User: What chemical problem does a binder face at this site on the Panacea domain-containing protein?

Reply: The site is largely helical, with aliphatic and aromatic side chains lying among acidic and basic ones. A binder has to cover greasy surface while leaving nearby polar groups either a partner or access to water. The structures and binding effects discussed here come from a prediction model, so they are presumably sensible guesses, but none is a measurement.

User: The target sequence is: MERLLAAGGLTQFYGKMFLIYSGANTCIIGYDGNQEAKVMSTLRAARTIWNGCNGRVSNLSMQKLLYLSHMLELGAGRDGLVSQNFEAWDYGPVEPGLYHYLKAYGSNYIPDVFSSSAYDENDPEYESISEVIRQLGDVPASKLVAITHWEEGAWSKHYIPGMRRVTIPDEDILEEYNLRAKGA

The starting design, a 72-residue minibinder, is: MSSSSRLSSSSARKFLKDILKEAQNKDSMTLPKEIAERVRERLAEAEDEEDDEEDEDDLGFLKEFLSSVEEL

Here is the predicted structure of the unmutated complex.
């Protein structure tokens, strides 16, 4: 159980404080105290998407719905929804902590594995996520892939074939939002 | 006048409808299909070399990506 949380990414996790980088109570290099808060943020958004899809959402579709929800949050002038920046993978934008959290479920619908509370109608984040689910929650993964592989978008700007760990800065995601919101 | 620090529901709805409509253009799948072909080729090669933790854990994600691109 704790292994799934650890997969999110320290070079060494034993004893949070470790090291580094790592190990201190205050920590760490490498252990950025913000990382736990960021993990909670991503999982909270993912729980909210999962609820809105009634659990009928795969890891791939979740990543795309999360990316677009994050983009709307940035477009609203808020801080976004994710604990780690998205990365430019072959498969489109991927939040790697969430990917590793969910990868054991393969291509299946994600089971009820989110322990975090969801956002609700009192949270501004809920409004962005709800609209994404309403408009795109039933859209086939192929169209979500097409949307997020947009050749003028933030993913395309950073994508290097076959590479992972190429970060997509939030500034570029916001710029994609602005470009597409005006692109009419 | 405008909700400067907040995205209205109708603005978000219009944005999402517009990007979905753009994605229905046939050209929108050209790049994903090129990537899917390359990924499939790497998968075939990896069966010989093997045992990459990434390959093992990626199989479901990879399979779903490939099948989401029509010609797979």
């Amino acid at each position: 159980m704790e292994r799934l949380l650890a997969a999110g990414g320290l070079t060494q996790f034993y004893g949070k404080m470790f090291l580094i980088y790592s190990g201190a109570n205050t920590c760490i290099i490498g252990y950025d105290g913000n990382q736990e808060a960021k993990v909670m943020s991503t999982l909270r958004a993912a729980r909210t998407i999962w609820n809105g899809c009634n659990g009928r959402v795969s890891n791939l579709s979740m990543q795309k719905l999360l990316y677009l929800s994050h983009m709307l949050e940035l477009g609203a002038g808020r801080d976004g929804l994710v604990s780690q920046n998205f990365e430019a993978w072959d498969y489109g934008p991927v939040e790697p902590g969430l990917y590793h959290y969910l990868k054991a479920y393969g291509s299946n619908y994600i089971p009820d594995v989110f322990s975090s509370s969801a956002y609700d109608e009192n949270d501004p984040e809920y409004e962005s996520i709800s609209e994404v689910i309403r408009q795109l929650g039933d859209v086939p993964a192929s169209k979500l892939v097409a949307i997020t592989h947009w050749e003028e978008g933030a993913w395309s700007k950073h994508y290097i074939p076959g590479m992972r760990r190429v970060t997509i800065p939030d500034e570029d995601i916001l710029e994609e939002y602005n470009l597409r919101a005006k692109g009419a | 006048m405008s909700s400067s620090s907040r995205l209205s529901s109708s603005s978000a709805r219009k944005f999402l409808k517009d990007i979905l409509k753009e994605a229905q253009n046939k050209d929108s799948m050209t790049l994903p299909k090129e990537i899917a072909e390359r990924v499939r080729e790497r998968l075939a090669e990896a069966e010989d070399e093997e045992d990459d933790e990434e390959d093992e854990d990626d199989l479901g994600f990879l399979k779903e990506f490939l099948s989401s691109v029509e010609e797979l």

Each trial makes substitutions in the current lead, beginning with this design. What does I19M do?

Reply: It is expected to leave affinity about the same, so the lead is unchanged. In the binder's second helix, I19 rests against target I147 and R180. Methionine keeps both and reaches target L68 too. Its flexible, nonpolar chain seems to fit, but the longer reach brings no clear gain.

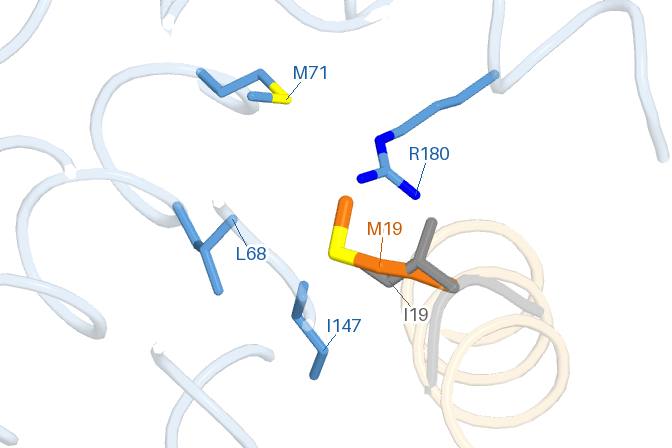
I19M near target L68, M71, I147 and R180, with the old side chain gray, the new one orange and target residues blue. Each close-up shows one of several predicted models, with close polar atoms joined by dashes; the text goes by what most predictions agree on, which may be fewer bonds.

User: What about F65L, in the fourth helix?

Reply: This is expected to hurt, and F65 stays. The phenylalanine lies against target Y91 and V145. Leucine retains both and adds target L60 and S142, but binder M29, L31 and P32 lose contacts. The broad ring may seat the binder better than a smaller, branched side chain does.

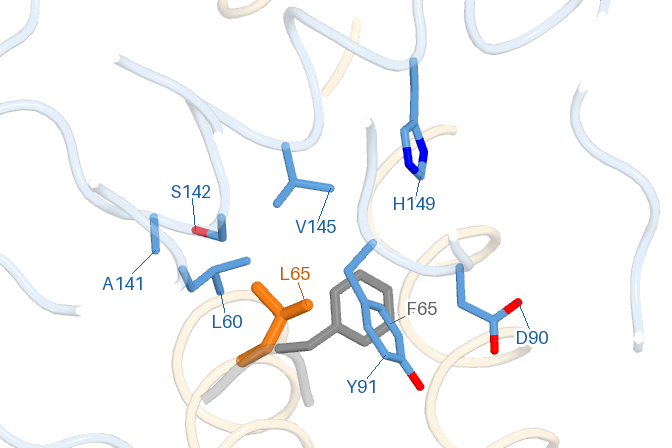
F65L among target L60, Y91, S142 and V145.

User: And F61V, in the same helix?

Reply: Little change in affinity is expected, and the lead stands. F61 touches target N59, L60, Q63, Y91, V94 and Y99, whereas valine reaches only N59, Y91 and Y99. The ring's additional contacts apparently contribute little, so an extensively contacted side chain need not be indispensable.

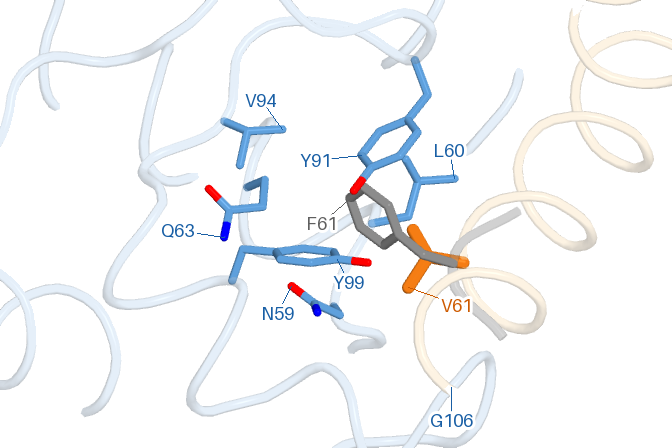
F61V with target N59, L60, Q63, Y91, V94 and Y99.

User: How does R38F/V39H/S68E fare?

Reply: It is expected to be a weaker binder and is set aside. In the third helix, R38 forms a salt bridge with target D90 and a hydrogen bond to target Y159; phenylalanine finds no lasting partner. H39 hydrogen-bonds to target Y91 but gives up valine's contact with D90. In the fourth helix, E68 adds hydrogen bonds to target A141 and S142, which serine only touched. The lost arginine interactions may outweigh these gains, though no substitution is isolated.

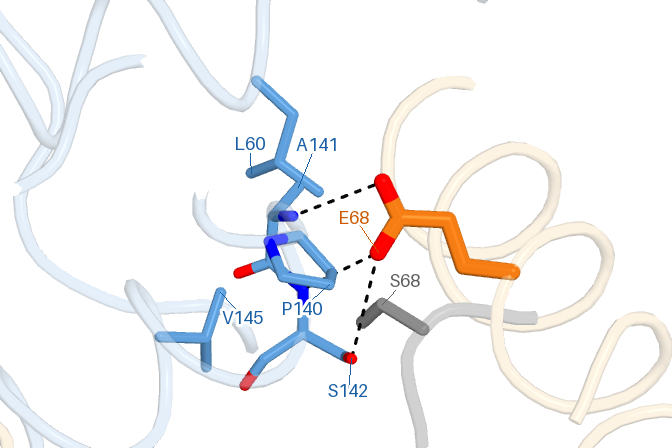
S68E beside target P140, A141 and S142.

User: What happens with V39K/F61Y/E64K?

Reply: These are expected to reduce affinity, and none is kept. The binder shifts, with Y61 leaving the phenylalanine's site to hydrogen-bond to target Q84 and E95. K39 only grazes target Y91, and K64 loses the glutamate's hydrogen bond to target S58 and its contact with target L60. Either the new hydroxyl or the added positive charges could favor the displacement.

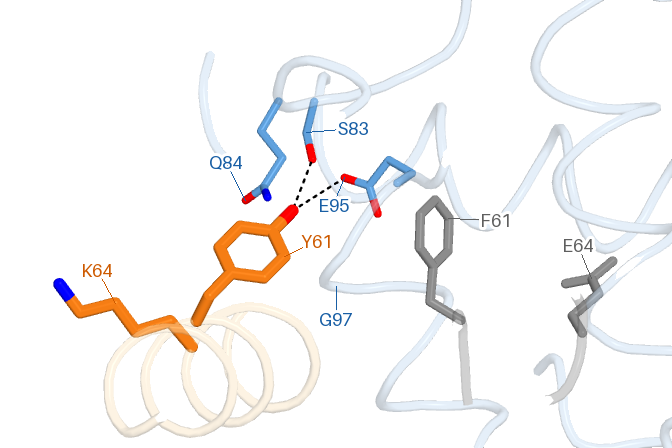
F61Y and E64K, with the old binder overlaid on the new pose, near target S83, Q84, E95 and G97.

User: What is the outlook for F15L/D58S/E64N?

Reply: The set is expected to hurt badly and is dropped. No reliable binding arrangement emerges, so only the old contacts can be read. F15, in the second helix, nestles among target M71, L72, Y177, R180 and A181. Binder loop residue D58 hydrogen-bonds to target Y99 and pairs with target R164, while E64 bonds to target S58. Removing a ring and two carboxylates may weaken separate anchors at once.

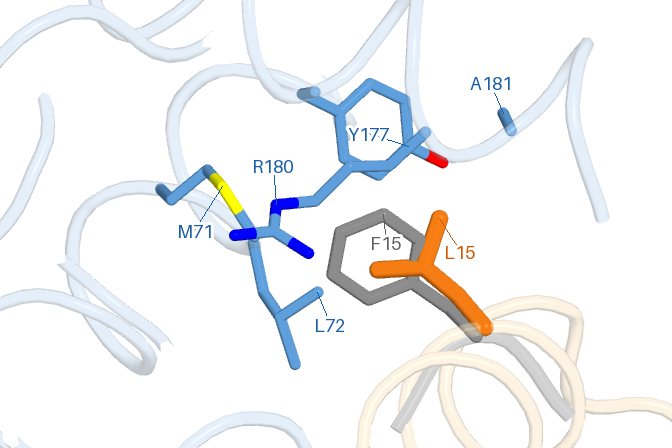
F15L amid target M71, L72, Y177, R180 and A181.

User: What does I19D do?

Reply: It is expected to reduce affinity sharply, so the lead remains. The prediction no longer places the binder with any certainty. Although target R180 offers a positive charge nearby, this position also faces target I147. Burying a carboxylate there probably costs too much lost hydration, a penalty that isoleucine and methionine avoid.

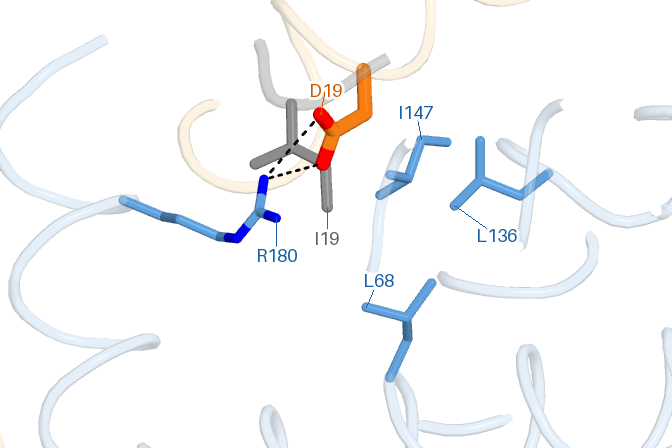
I19D near target L68, L136, I147 and R180.

User: How about I19M/E34K/D57L?

Reply: This combination is expected to enhance affinity and becomes the current lead. M19 again adds target L68 to its contacts with I147 and R180. Position 34, in the third helix, has no steady partner before or after, and L57 gives up the aspartate's salt bridge to target K103. Elsewhere, binder E64 gains target A141 and F65 gains target S142. Since I19M alone makes little difference, the other substitutions presumably matter, perhaps through overall charge or loop shape, but the contacts do not show how.

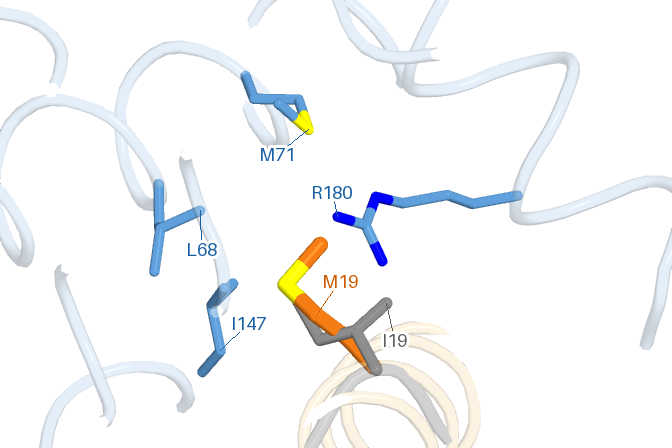
I19M with target L68, M71, I147 and R180.

User: On that lead, what comes of E22V/F65S/L72W?

Reply: A much weaker binder is expected, with no dependable placement on the target, and it is discarded. E22, in the second helix, had hydrogen-bonded to target W150 and formed a salt bridge with target R180; valine can do neither. Serine removes the F65 ring from target Y91, S142 and V145, and tryptophan enlarges the binder's terminal L72, which touched target P140. The F65L result makes the lost ring a suspect, but any of these could contribute.

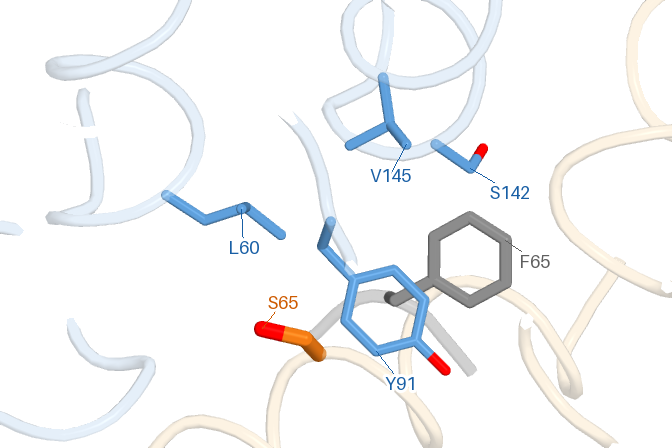
F65S near target L60, Y91, S142 and V145.

User: And V39I/R42Y/D58N?

Reply: These are expected to hurt considerably, leaving the lead in place. I39 meets target D90 more firmly than valine did, while Y42 loses the arginine's faint contact with target G162. D58, only loosely near target Y99 and R164 in this lead, becomes an asparagine that brushes target D90 and Y91. Losing its charge may matter, but such small contact changes explain the large drop poorly.

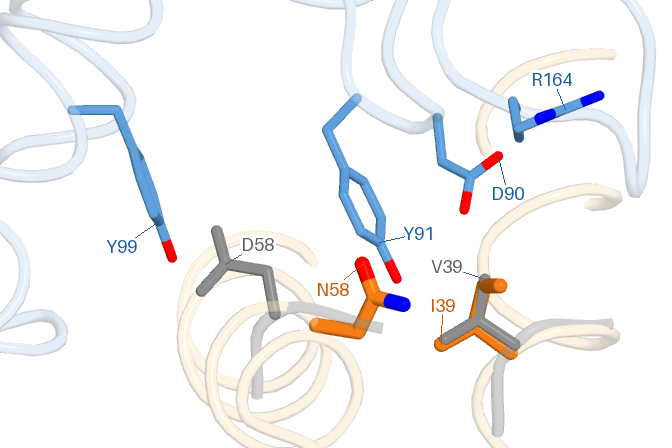
D58N and V39I with target D90, Y91, Y99 and R164.

User: What does S9D/K14N/L31D give?

Reply: It is expected to reduce affinity and is not carried forward. Loop position 9 skims target E131 either way, though it now brings a like charge. Position 14, in the second helix, has no stable contact before or after. In the third helix, L31 had leaned on target H149 and W155, and aspartate engages neither. Losing nonpolar cover for those rings is a plausible cause.

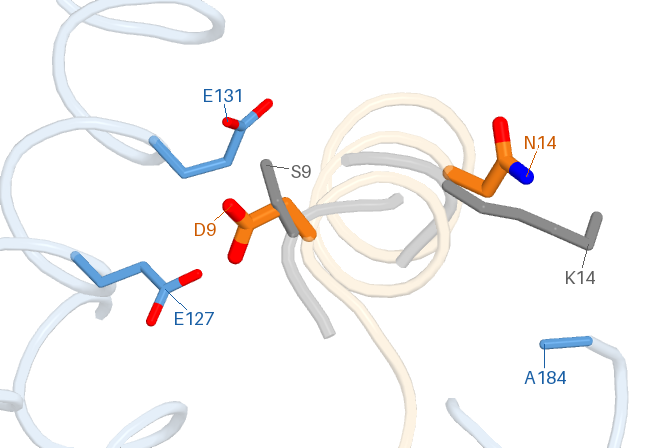
S9D and K14N near target E127, E131 and A184.

User: What about L7A/K17I/D55S?

Reply: Affinity is expected to stay roughly level, so the lead holds. A7 loses the leucine's contacts with target A76 and Y177, and I17 touches target Q135 as lysine did. S55 gives up a salt bridge to target K103 and a backbone hydrogen bond to target R164. Both losses are in binder loops, whose contacts may be worth little, unless I17 compensates.

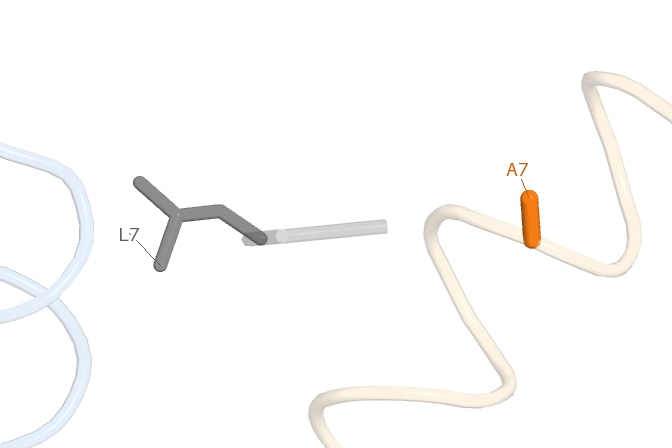
L7A, with the old binder overlaid on the new pose and no target residue close enough to draw.

User: How does K63R turn out?

Reply: It is expected to help, and it becomes the current lead. In the fourth helix, lysine and arginine alike make only glancing contact with target S107. Farther away, the backbone of binder A12 gains a hydrogen bond to target Y177, K14 meets target A181 and M19 reaches target L136, while A12 and R13 leave target E131. The second helix may be better seated, but the local contacts do not explain why.

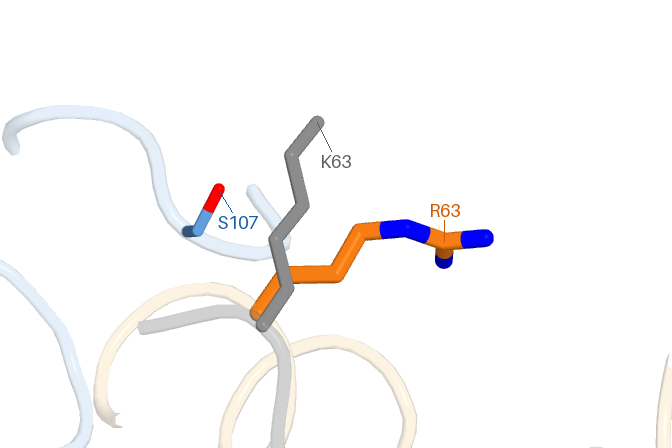
K63R beside target S107.

User: What follows from D58Q/L62A/E64D?

Reply: This set is expected to reduce affinity greatly and is not adopted. In this lead, D58 bonds to target Y99 and R164; glutamine instead lies against target W89 and Y91. A62 still touches Y91, with less bulk than leucine. E64 hydrogen-bonds to the backbone of target N59, L60 and S61 and to the S61 side chain, whereas aspartate bonds only to target S58. It keeps the charge but seems too short for that network, though the substitutions cannot be separated.

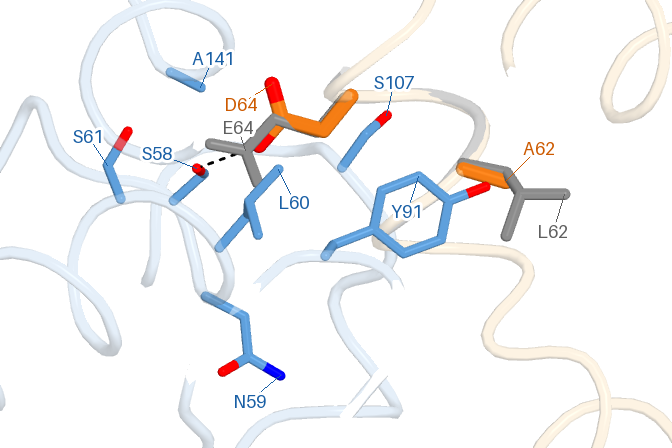
E64D and L62A with target S58, N59, L60, S61, Y91, S107 and A141.

User: And P32M, in the third helix?

Reply: It is expected to be a far weaker binder, so proline stays. P32 sits against target S142 and A146. Methionine keeps only S142, the binder shifts, and the second helix loses the contacts gained with K63R. Proline's compact ring and restricted backbone probably help position this segment.

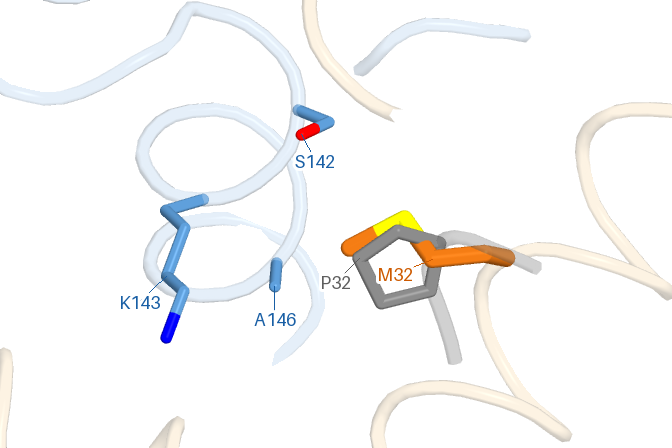
P32M near target S142, K143 and A146.

User: What is the effect of R13A/N25S/D58Q?

Reply: Together they are expected to hurt severely, and the lead is retained. The binder moves, bringing A13 against target E131 and Q135, where arginine had no steady contact. Loop position 25 stays unengaged. Q58 loses the bonds to target Y99 and R164 and merely skims target Y91. Every trial replacing D58 fares much worse, which suggests its carboxylate matters, although it is never changed alone.

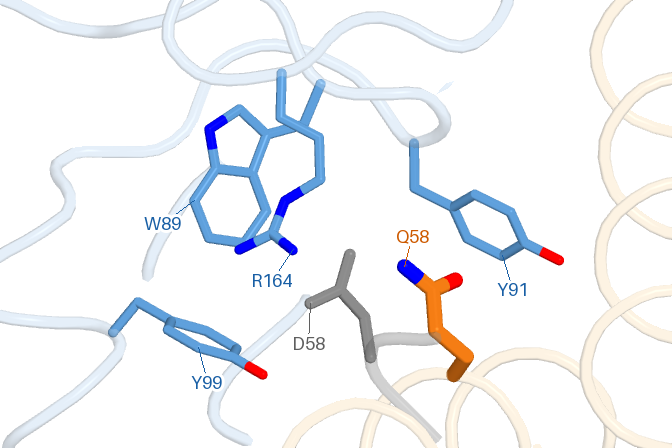
D58Q with target W89, Y91, Y99 and R164.

User: What does G60P do?

Reply: It is expected to hurt, and glycine is kept. G60, in the fourth helix, lightly touches target G106 and S107. Proline presses closer to G106, but the second-helix contacts gained with K63R disappear. Lacking a backbone NH, proline may distort this helix enough to offset the closer fit.

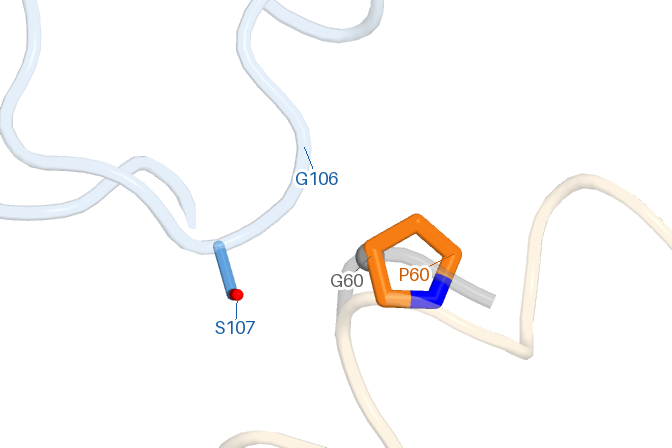
G60P next to target G106 and S107.

User: Which design is best overall?

Reply: The one carrying I19M/E34K/D57L/K63R, which is expected to be a stronger binder than the start and has a confidently predicted interface. Its sequence is: MSSSSRLSSSSARKFLKDMLKEAQNKDSMTLPKKIAERVRERLAEAEDEEDDEEDELDLGFLREFLSSVEEL

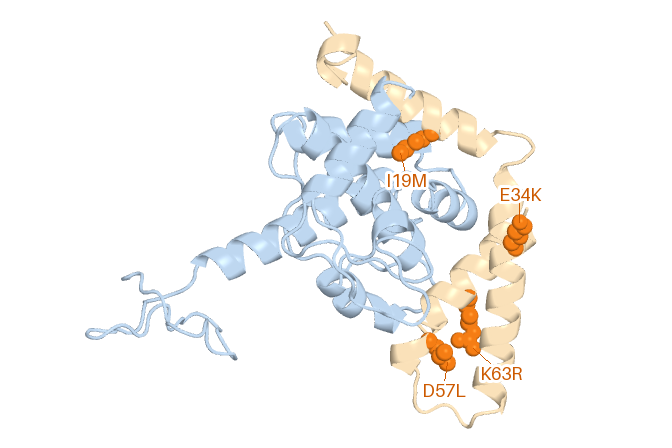
The final complex, with the target pale blue, the binder pale orange and side chains that differ from the start as orange spheres.

User: So what does this target want from a binder?

Reply: The predictions favor nonpolar anchors bordered by well-placed carboxylates. Single substitutions give the clearest support to an uncharged, greasy residue at binder position 19 against target I147, phenylalanine at 65 against target Y91 and V145, and proline at 32 against target S142 and A146. Arginine is preferred to lysine at 63 for unclear reasons, while position 61 accepts valine as well as phenylalanine.

Evidence from combined substitutions is less certain. It favors keeping binder F15 against target M71 and Y177, L31 against target H149, E22 paired with target R180, D58 with target Y99 and R164, and E64 reaching the backbone of target N59 to S61.

The predictions argue against aspartate at 19, a smaller side chain at 65, methionine at 32 and proline at 60. They also discourage neutralizing D58, shortening E64, or giving up these anchors simply to gain contacts elsewhere.